Q: The target is a bacterial N-acetylmuramoyl-L-alanine amidase.

Target sequence: MSKICIDPGHGGSDPGAIGPGGTKEKDITLAVALKVGEKLKANGLEVVFTRANDNPGFPQDQRQNLAKRVSIANMAKVDLFVSIHCNSAVDQQAHGTETYYYKLGYNGEKLARAIQDEMLKATGLYNRGVKTANFYVIKYTQMPAALVEMAFISNPAEEKLLASIEFQEKAVTAIAKGICNYAGIEYQELPPNLSPWAKEAWIWGVEKGIIDGSRPKGTITREEVITMIYRAIKNLQEG

Starting minibinder: MKKITEEEFIDLLAKNDRVARYYKKDDVFYAYFGKEHVPFLEEFTFYFDGDNLYVSKNGKKLVSKYQPELEKLLK

Backbone model:
Amino acid sequence: MSKICIDPGHGGSDPGAIGPGGTKEKDITLAVALKVGEKLKANGLEVVFTRANDNPGFPQDQRQNLAKRVSIANMAKVDLFVSIHCNSAVDQQAHGTETYYYKLGYNGEKLARAIQDEMLKATGLYNRGVKTANFYVIKYTQMPAALVEMAFISNPAEEKLLASIEFQEKAVTAIAKGICNYAGIEYQELPPNLSPWAKEAWIWGVEKGIIDGSRPKGTITREEVITMIYRAIKNLQEG
Amino acid sequence: MKKITEEEFIDLLAKNDRVARYYKKDDVFYAYFGKEHVPFLEEFTFYFDGDNLYVSKNGKKLVSKYQPELEKLLK
Repeated sequence: MSKICIDPGHGGSDPGAIGPGGTKEKDITLAVALKVGEKLKANGLEVVFTRANDNPGFPQDQRQNLAKRVSIANMAKVDLFVSIHCNSAVDQQAHGTETYYYKLGYNGEKLARAIQDEMLKATGLYNRGVKTANFYVIKYTQMPAALVEMAFISNPAEEKLLASIEFQEKAVTAIAKGICNYAGIEYQELPPNLSPWAKEAWIWGVEKGIIDGSRPKGTITREEVITMIYRAIKNLQEG
Repeated sequence: MKKITEEEFIDLLAKNDRVARYYKKDDVFYAYFGKEHVPFLEEFTFYFDGDNLYVSKNGKKLVSKYQPELEKLLK
């Protein structure tokens, strides 16, 4: 289990749902998806995006557009597929988070539950549950697949959450952690510019309280260096 | 209509291109007909009572007991 496809919903001339304050679903799904990919790569996973920008030149016809997304995942032979969306309803009071899977075929239920559980922990949103759907992108992908409805963009309060960096970071962490949990990988919160050769030491240093986990390529003072050395030696003496 | 197991019913829902999404809650199946991401979906609920399947549409009871016409709905 090493290659993950992340599908940011909508894009280009298709804005997705538009919240009452003007927030466009396509912008939120892209922002979250790109950061999810960063977290997955930092955890040693290979990532394929169906789109990595606003308009990748997908067909305007919706069925052909969805088929293109599926083709990207299937041709790349990814191990998991996750589509990222914002929910919408005519009733602006509709709220909460839910994750869908396709009932037949490649058994996305455990993947959807792993993501939903982490979304609830991270966001505290109302639990709408894990549900089955026949959505094209989870039906016709040839690996375990899930579709996340992070929150209702049609709900004014949840629109503000979806537009905020704080909420997006919570959703990013939740989705990435859910994917790692399903894949049997212990999720590590790693800075995006951390060199691979420093990963083991970095994780150990954060866990032992030797470093604060920020600025892996930043300059440090001599006081910081000696303090980190002191902490490391004290950890070895205490066991 | 021949008797249908819960598993066979789930299989019918999963294969039906007119069903966008569905789920089970408290022994009631909720199925939403229409294309994905459309603002209006028709809601149907399905309840098994032994081998009988009861159906309602948008909260209004269509059938108080099993009817052969259910096959048309699920095709």

A: All structures here are computer models, and the effects on binding are predicted from them rather than measured.

Q: What do the binder mutations L13A and R21Q do?

A: This variant is inferior by the score, so the starting design remains the parent sequence. It shortens a leucine in the first helix and removes a positive charge from the first strand. Neither design can be placed reliably on the target, so contacts cannot explain the difference.

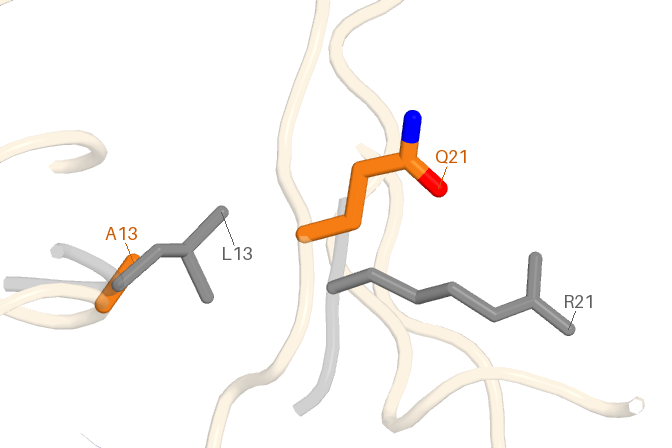
R21Q and L13A, with the old binder overlaid on the new pose and no target residue near enough to draw; close-ups show old side chains gray, new ones orange and target residues blue. Here and below, any dashes link polar atoms that lie close in one sampled model; the text goes by what most predictions agree on, which may be fewer bonds.

Q: What about Y23W with E36D?

A: The modelled interface improves, and both mutations enter the parent sequence. The binder now takes a defined position. Its W23, on the first strand, lies against target K131, while its loop residue D36 touches target F135 and hydrogen-bonds to the backbone of target Y136. A broad indole suits the hydrocarbon part of a lysine, and the shorter acid may fit better beside the backbone, but either mutation could be responsible.

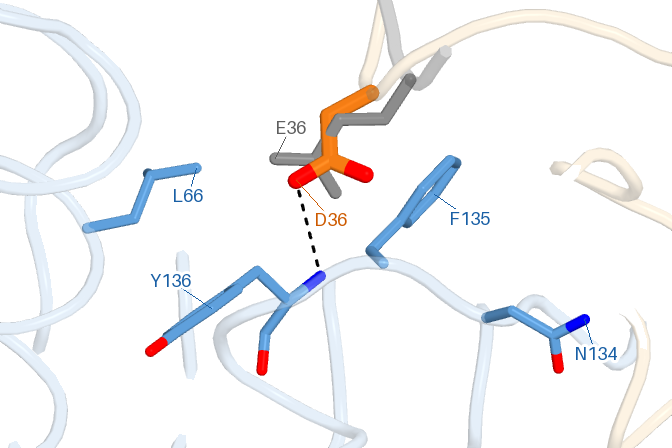
E36D with target L66, N134, F135 and Y136.

Q: How do A14L, K25E and E43D fare together?

A: They are predicted to weaken binding greatly and are dropped. The binder no longer has a reliable placement. In the parent sequence, A14 rests against target L104 and hydrogen-bonds through its backbone to target Y102, whereas binder K25 and E43 make no lasting contact. Leucine may be too bulky here, though the other mutations could contribute.

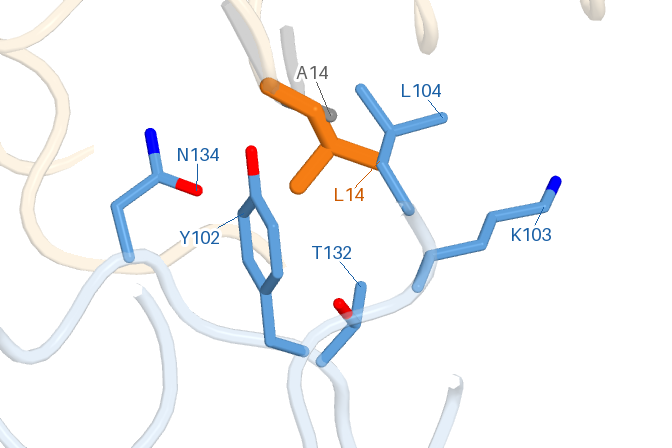
A14L with target Y102, K103, L104, T132 and N134.

Q: And H37R with K72E?

A: The pair is predicted to strengthen binding and is carried forward. Binder H37 only lay against target H85. Arginine forms salt bridges with target E25 and E149, hydrogen-bonds to target H10, H85 and the C86 backbone, and nestles against target H85, F135 and L147. Meanwhile, binder R21 gives up its salt bridge to target E149, and binder Y22 gains packing and a hydrogen bond with target N134.

A long, positive side chain seems well matched to this acidic, polar pocket. Binder position 72 stays out of contact, so R37 is the likelier cause, although this variant does not separate them.

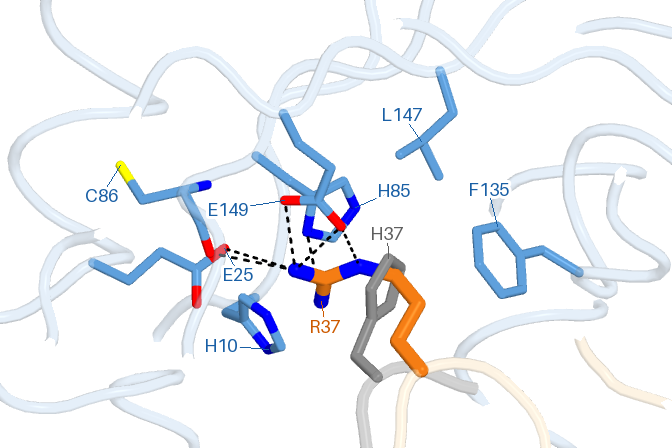
H37R with target H10, E25, H85, C86, F135, L147 and E149.

Q: What happens with L13E, Y22H and F40H?

A: The modelled interface deteriorates sharply, leaving no dependable binding position, and the parent sequence stands. Binder Y22 had fitted against target K103, T132, A133 and N134, with hydrogen bonds to T132 and N134. Binder L13 had bonded to target N134 through its backbone, while F40 had no stable contact. Histidine may fill the tyrosine's space poorly, or a charge at position 13 may unsettle the helix.

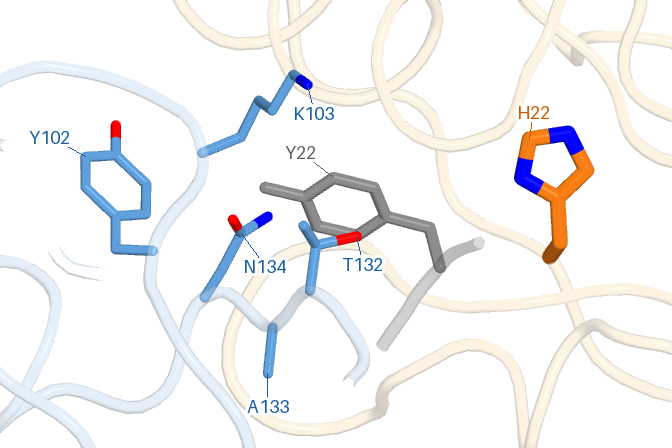
Y22H overlaid on the earlier pose, with target Y102, K103, T132, A133 and N134.

Q: What does R37K do alone?

A: It is predicted to be very harmful, so arginine stays. Lysine keeps the salt bridges to target E25 and E149, the bond to the C86 backbone and the packing against H85 and F135. However, it loses the hydrogen bonds to target H10 and H85 and the contact with L147. Binder Y22 also loses its hold on target N134. Charge alone appears insufficient: arginine's flat guanidinium group can donate hydrogen bonds over a wider span than lysine's amine.

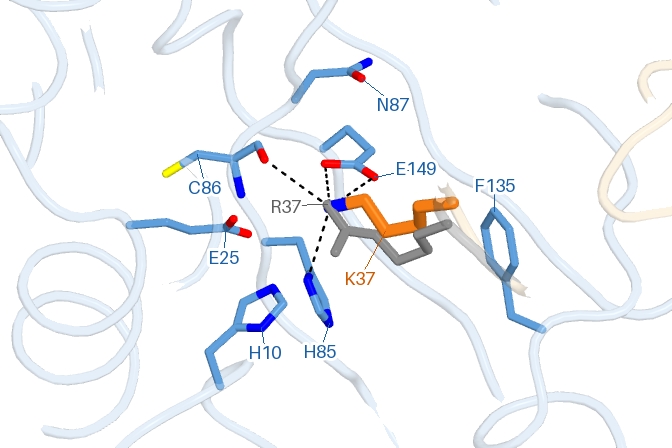
R37K with target H10, E25, H85, C86, N87, F135 and E149.

Q: How about R21K, R37Q and P39I?

A: This variant is far inferior by the score and is set aside. Its position on the target becomes uncertain. Binder R21 had formed a salt bridge with target E98, hydrogen-bonded to Y100 and lain against Y100 and F135; binder P39 had no persistent contact. Neutral glutamine cannot replace R37's salt bridges, a plausible cause, though the other mutations may share the blame.

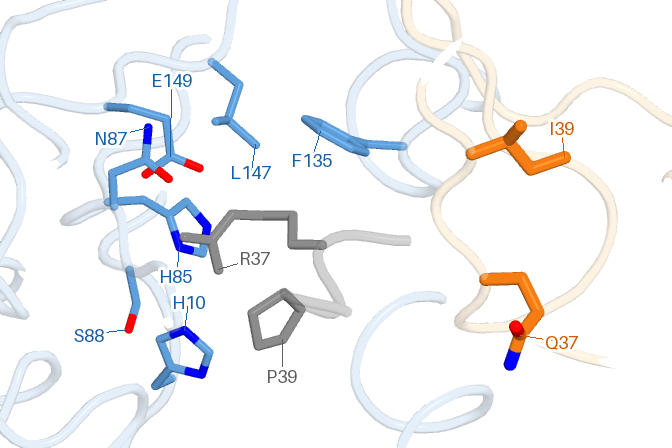
R37Q and P39I overlaid on the earlier pose, with target residues including H10, H85, F135 and E149.

Q: What is the effect of V38G?

A: It is predicted to be helpful and joins the parent sequence. Neither residue holds a contact with the target, and binder R21 loses its hydrogen bond to target Y100, so the contacts do not explain the gain. Glycine may let the loop bend more comfortably beside binder R37.

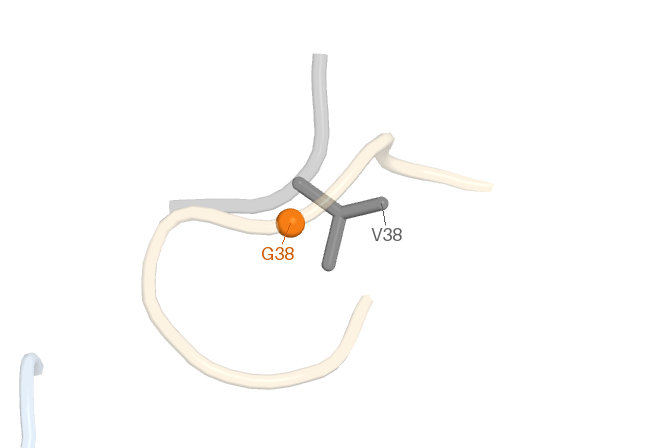
V38G, with no target residue near enough to draw.

Q: And A14R together with Y22E?

A: Binding is predicted to weaken severely, and neither is kept. The model finds no convincing placement. Arginine may crowd the spot where binder A14 meets target Y102 and L104, while glutamate removes the aromatic ring that lay along target K103 and T132 to N134. Either could account for the loss.

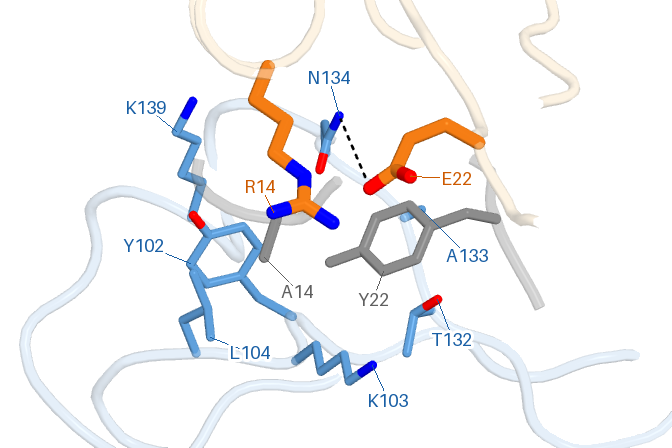
Y22E and A14R with target residues including K103, L104, T132 and N134.

Q: What comes of A14D, R21W and Y22T?

A: The modelled interface deteriorates greatly, so the parent sequence is unchanged. No reliable arrangement remains. The mutations put a charge beside hydrophobic target L104, replace the arginine lying on target Y100 and F135 with a rigid ring system, and shrink the side chain facing target N134. Each is a plausible problem, but their effects cannot be separated.

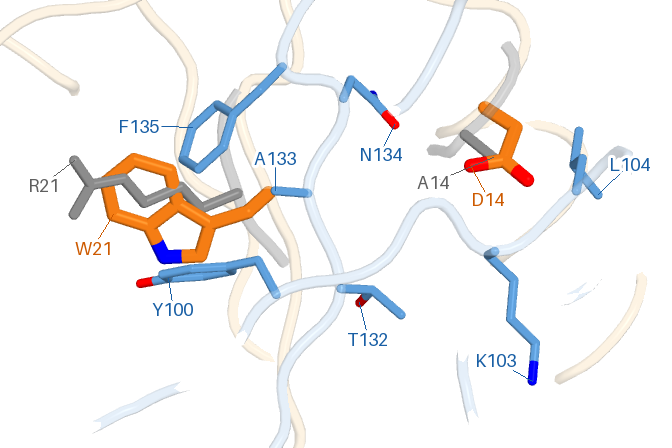
A14D and R21W overlaid on the earlier pose, with target residues including Y100, L104 and F135.

Q: How does F29L with F40P compare?

A: It is superior by the score and becomes the parent sequence. Neither position engages the target before or after. Elsewhere, binder E7 gains a salt bridge with target K103, and binder A14 now touches that same lysine. The mutations may act indirectly, adjusting how the fold presents its first helix.

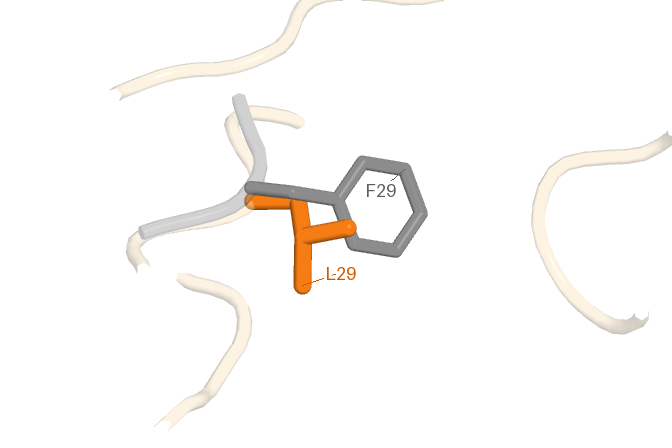
F29L, with no target residue close enough to show.

Q: What about I10F, N16F and Y22F?

A: Together they are predicted to be very harmful and are discarded. The binder's placement becomes unreliable. Its I10 had touched target K103, and its N16 backbone had hydrogen-bonded to target N134. Y22F keeps the ring but removes the hydroxyl, and with it the means for a side-chain hydrogen bond to target N134. That loss may matter, as may the added bulk at the other positions.

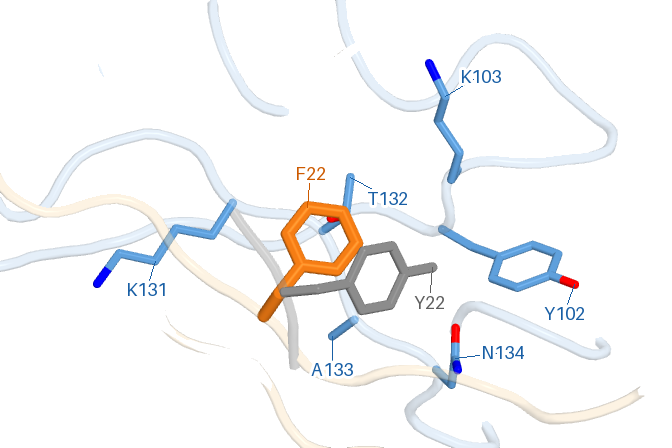
Y22F overlaid on the earlier pose, with target Y102, K103 and K131 to N134.

Q: And L13Q combined with R37K?

A: The variant is far inferior by the score and is not retained. It has no well-defined position on the target. R37K was already very harmful alone in the predictions. Binder L13 bonds to target N134 through its backbone, so any further harm from glutamine might come from disturbing the helix.

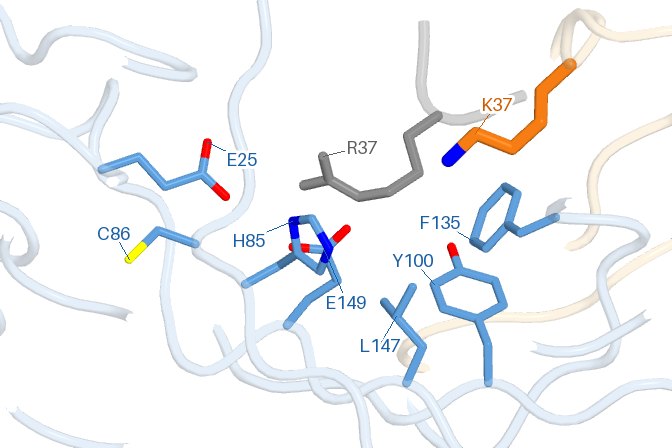
R37K overlaid on the earlier pose, with target residues including E25, H85, L147 and E149.

Q: What do K15I, D17A and R21M do?

A: They are predicted to weaken binding markedly, and the parent sequence stays. The binder again lacks a trustworthy placement. Its K15 had leaned on target L104, its D17 had paired with target K139, and its R21 had lain against target Y100 and F135, with the Y100 hydrogen bond restored. Alanine cannot form that salt bridge, nor methionine donate that hydrogen bond, which may explain the decline.

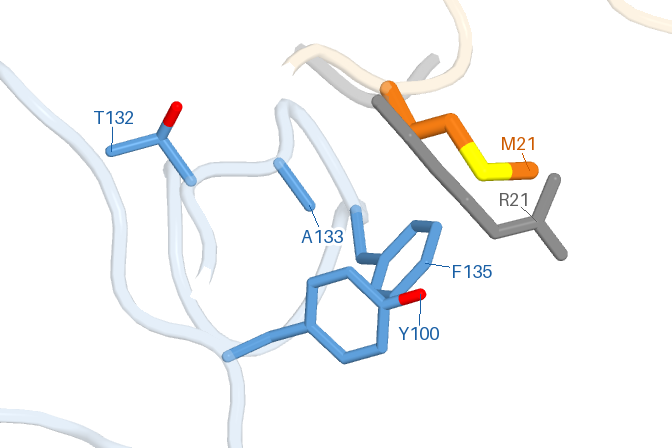
R21M overlaid on the earlier pose, with target Y100, T132, A133 and F135.

Q: How do L41I, E42D and E43K fare?

A: The modelled interface improves, and all three are adopted. These positions on the binder's third strand have no sustained contact with the target in either design, so contacts offer no explanation. Isoleucine's preference for strands or the shift in surface charge might contribute.

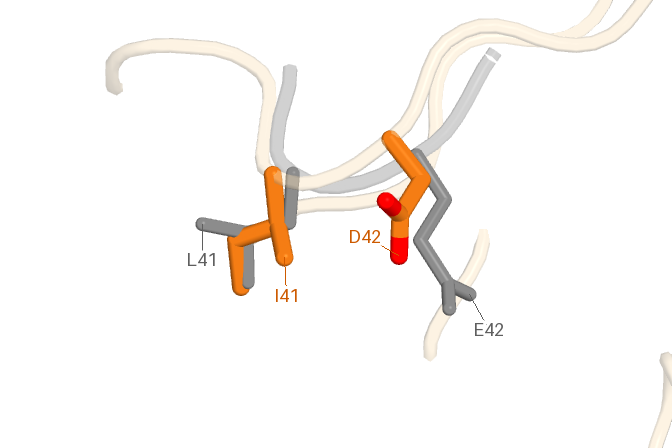
L41I and E42D, with no target residue near enough to draw.

Q: What does K3I change?

A: It is predicted to be harmless but brings no clear gain, so the parent sequence keeps lysine. This loop position near the binder's amino terminus makes no regular contact either way. Binder R21 loses its hydrogen bond to target Y100, suggesting again that this bond is dispensable.

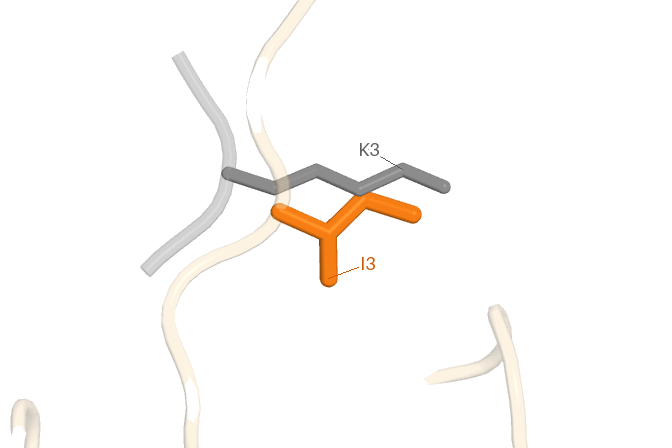
K3I, with no target residue close enough to show.

Q: And R37G?

A: It is predicted to weaken binding greatly and is rejected. Glycine loses all of arginine's contacts in the pocket around target E25, H85 and E149. Binder D36 gains a backbone hydrogen bond to target Q62, apparently too little compensation, and binder R21 loses its bond to target Y100.

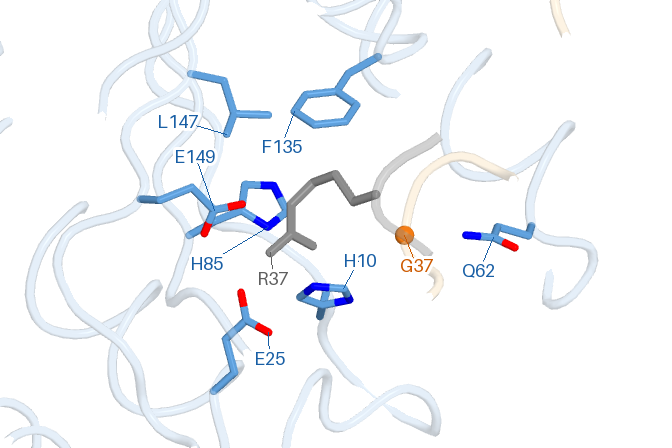
R37G with target H10, E25, Q62, H85, F135, L147 and E149.

Q: Which design is best overall?

A: The one carrying Y23W, F29L, E36D, H37R, V38G, F40P, L41I, E42D, E43K and K72E. It is far superior to the start by the score, and its interface is modelled with confidence.

Final sequence: MKKITEEEFIDLLAKNDRVARYWKKDDVLYAYFGKDRGPPIDKFTFYFDGDNLYVSKNGKKLVSKYQPELEELLK

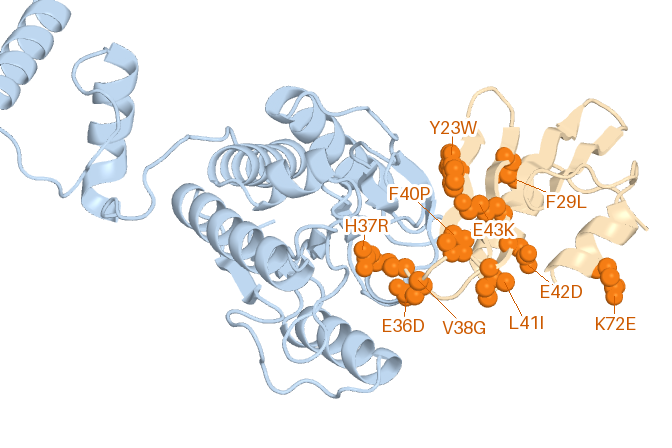
The final complex, with the target pale blue, the binder pale orange and side chains that differ from the start as orange spheres.

Q: What does this target want from a binder?

A: The predictions most clearly favor arginine at binder position 37, pairing with target E25 and E149 while hydrogen-bonding to H10 and H85. Lysine and glycine each fall far short.

They also favor a binder strand whose A20 and Y22 backbones pair with target N134 and T132. Around it, the best design has tyrosine at 22 for packing and hydrogen bonding, arginine at 21 against target Y100 and F135, tryptophan at 23 against target K131, and aspartate at 36 bonding to the target Y136 backbone. On the helix side, small binder A14 sits against target K103 and L104, while acidic binder E7 and D17 meet target K103 and K139. These preferences are less certain, because they rest on contacts and combined mutations.

The predictions argue against bulk or charge at binder position 14, polar residues at 13, and replacing R21 or Y22, although none of these changes appears alone. They leave more room for gains away from the contacts, especially at binder positions 38 and 40 to 43.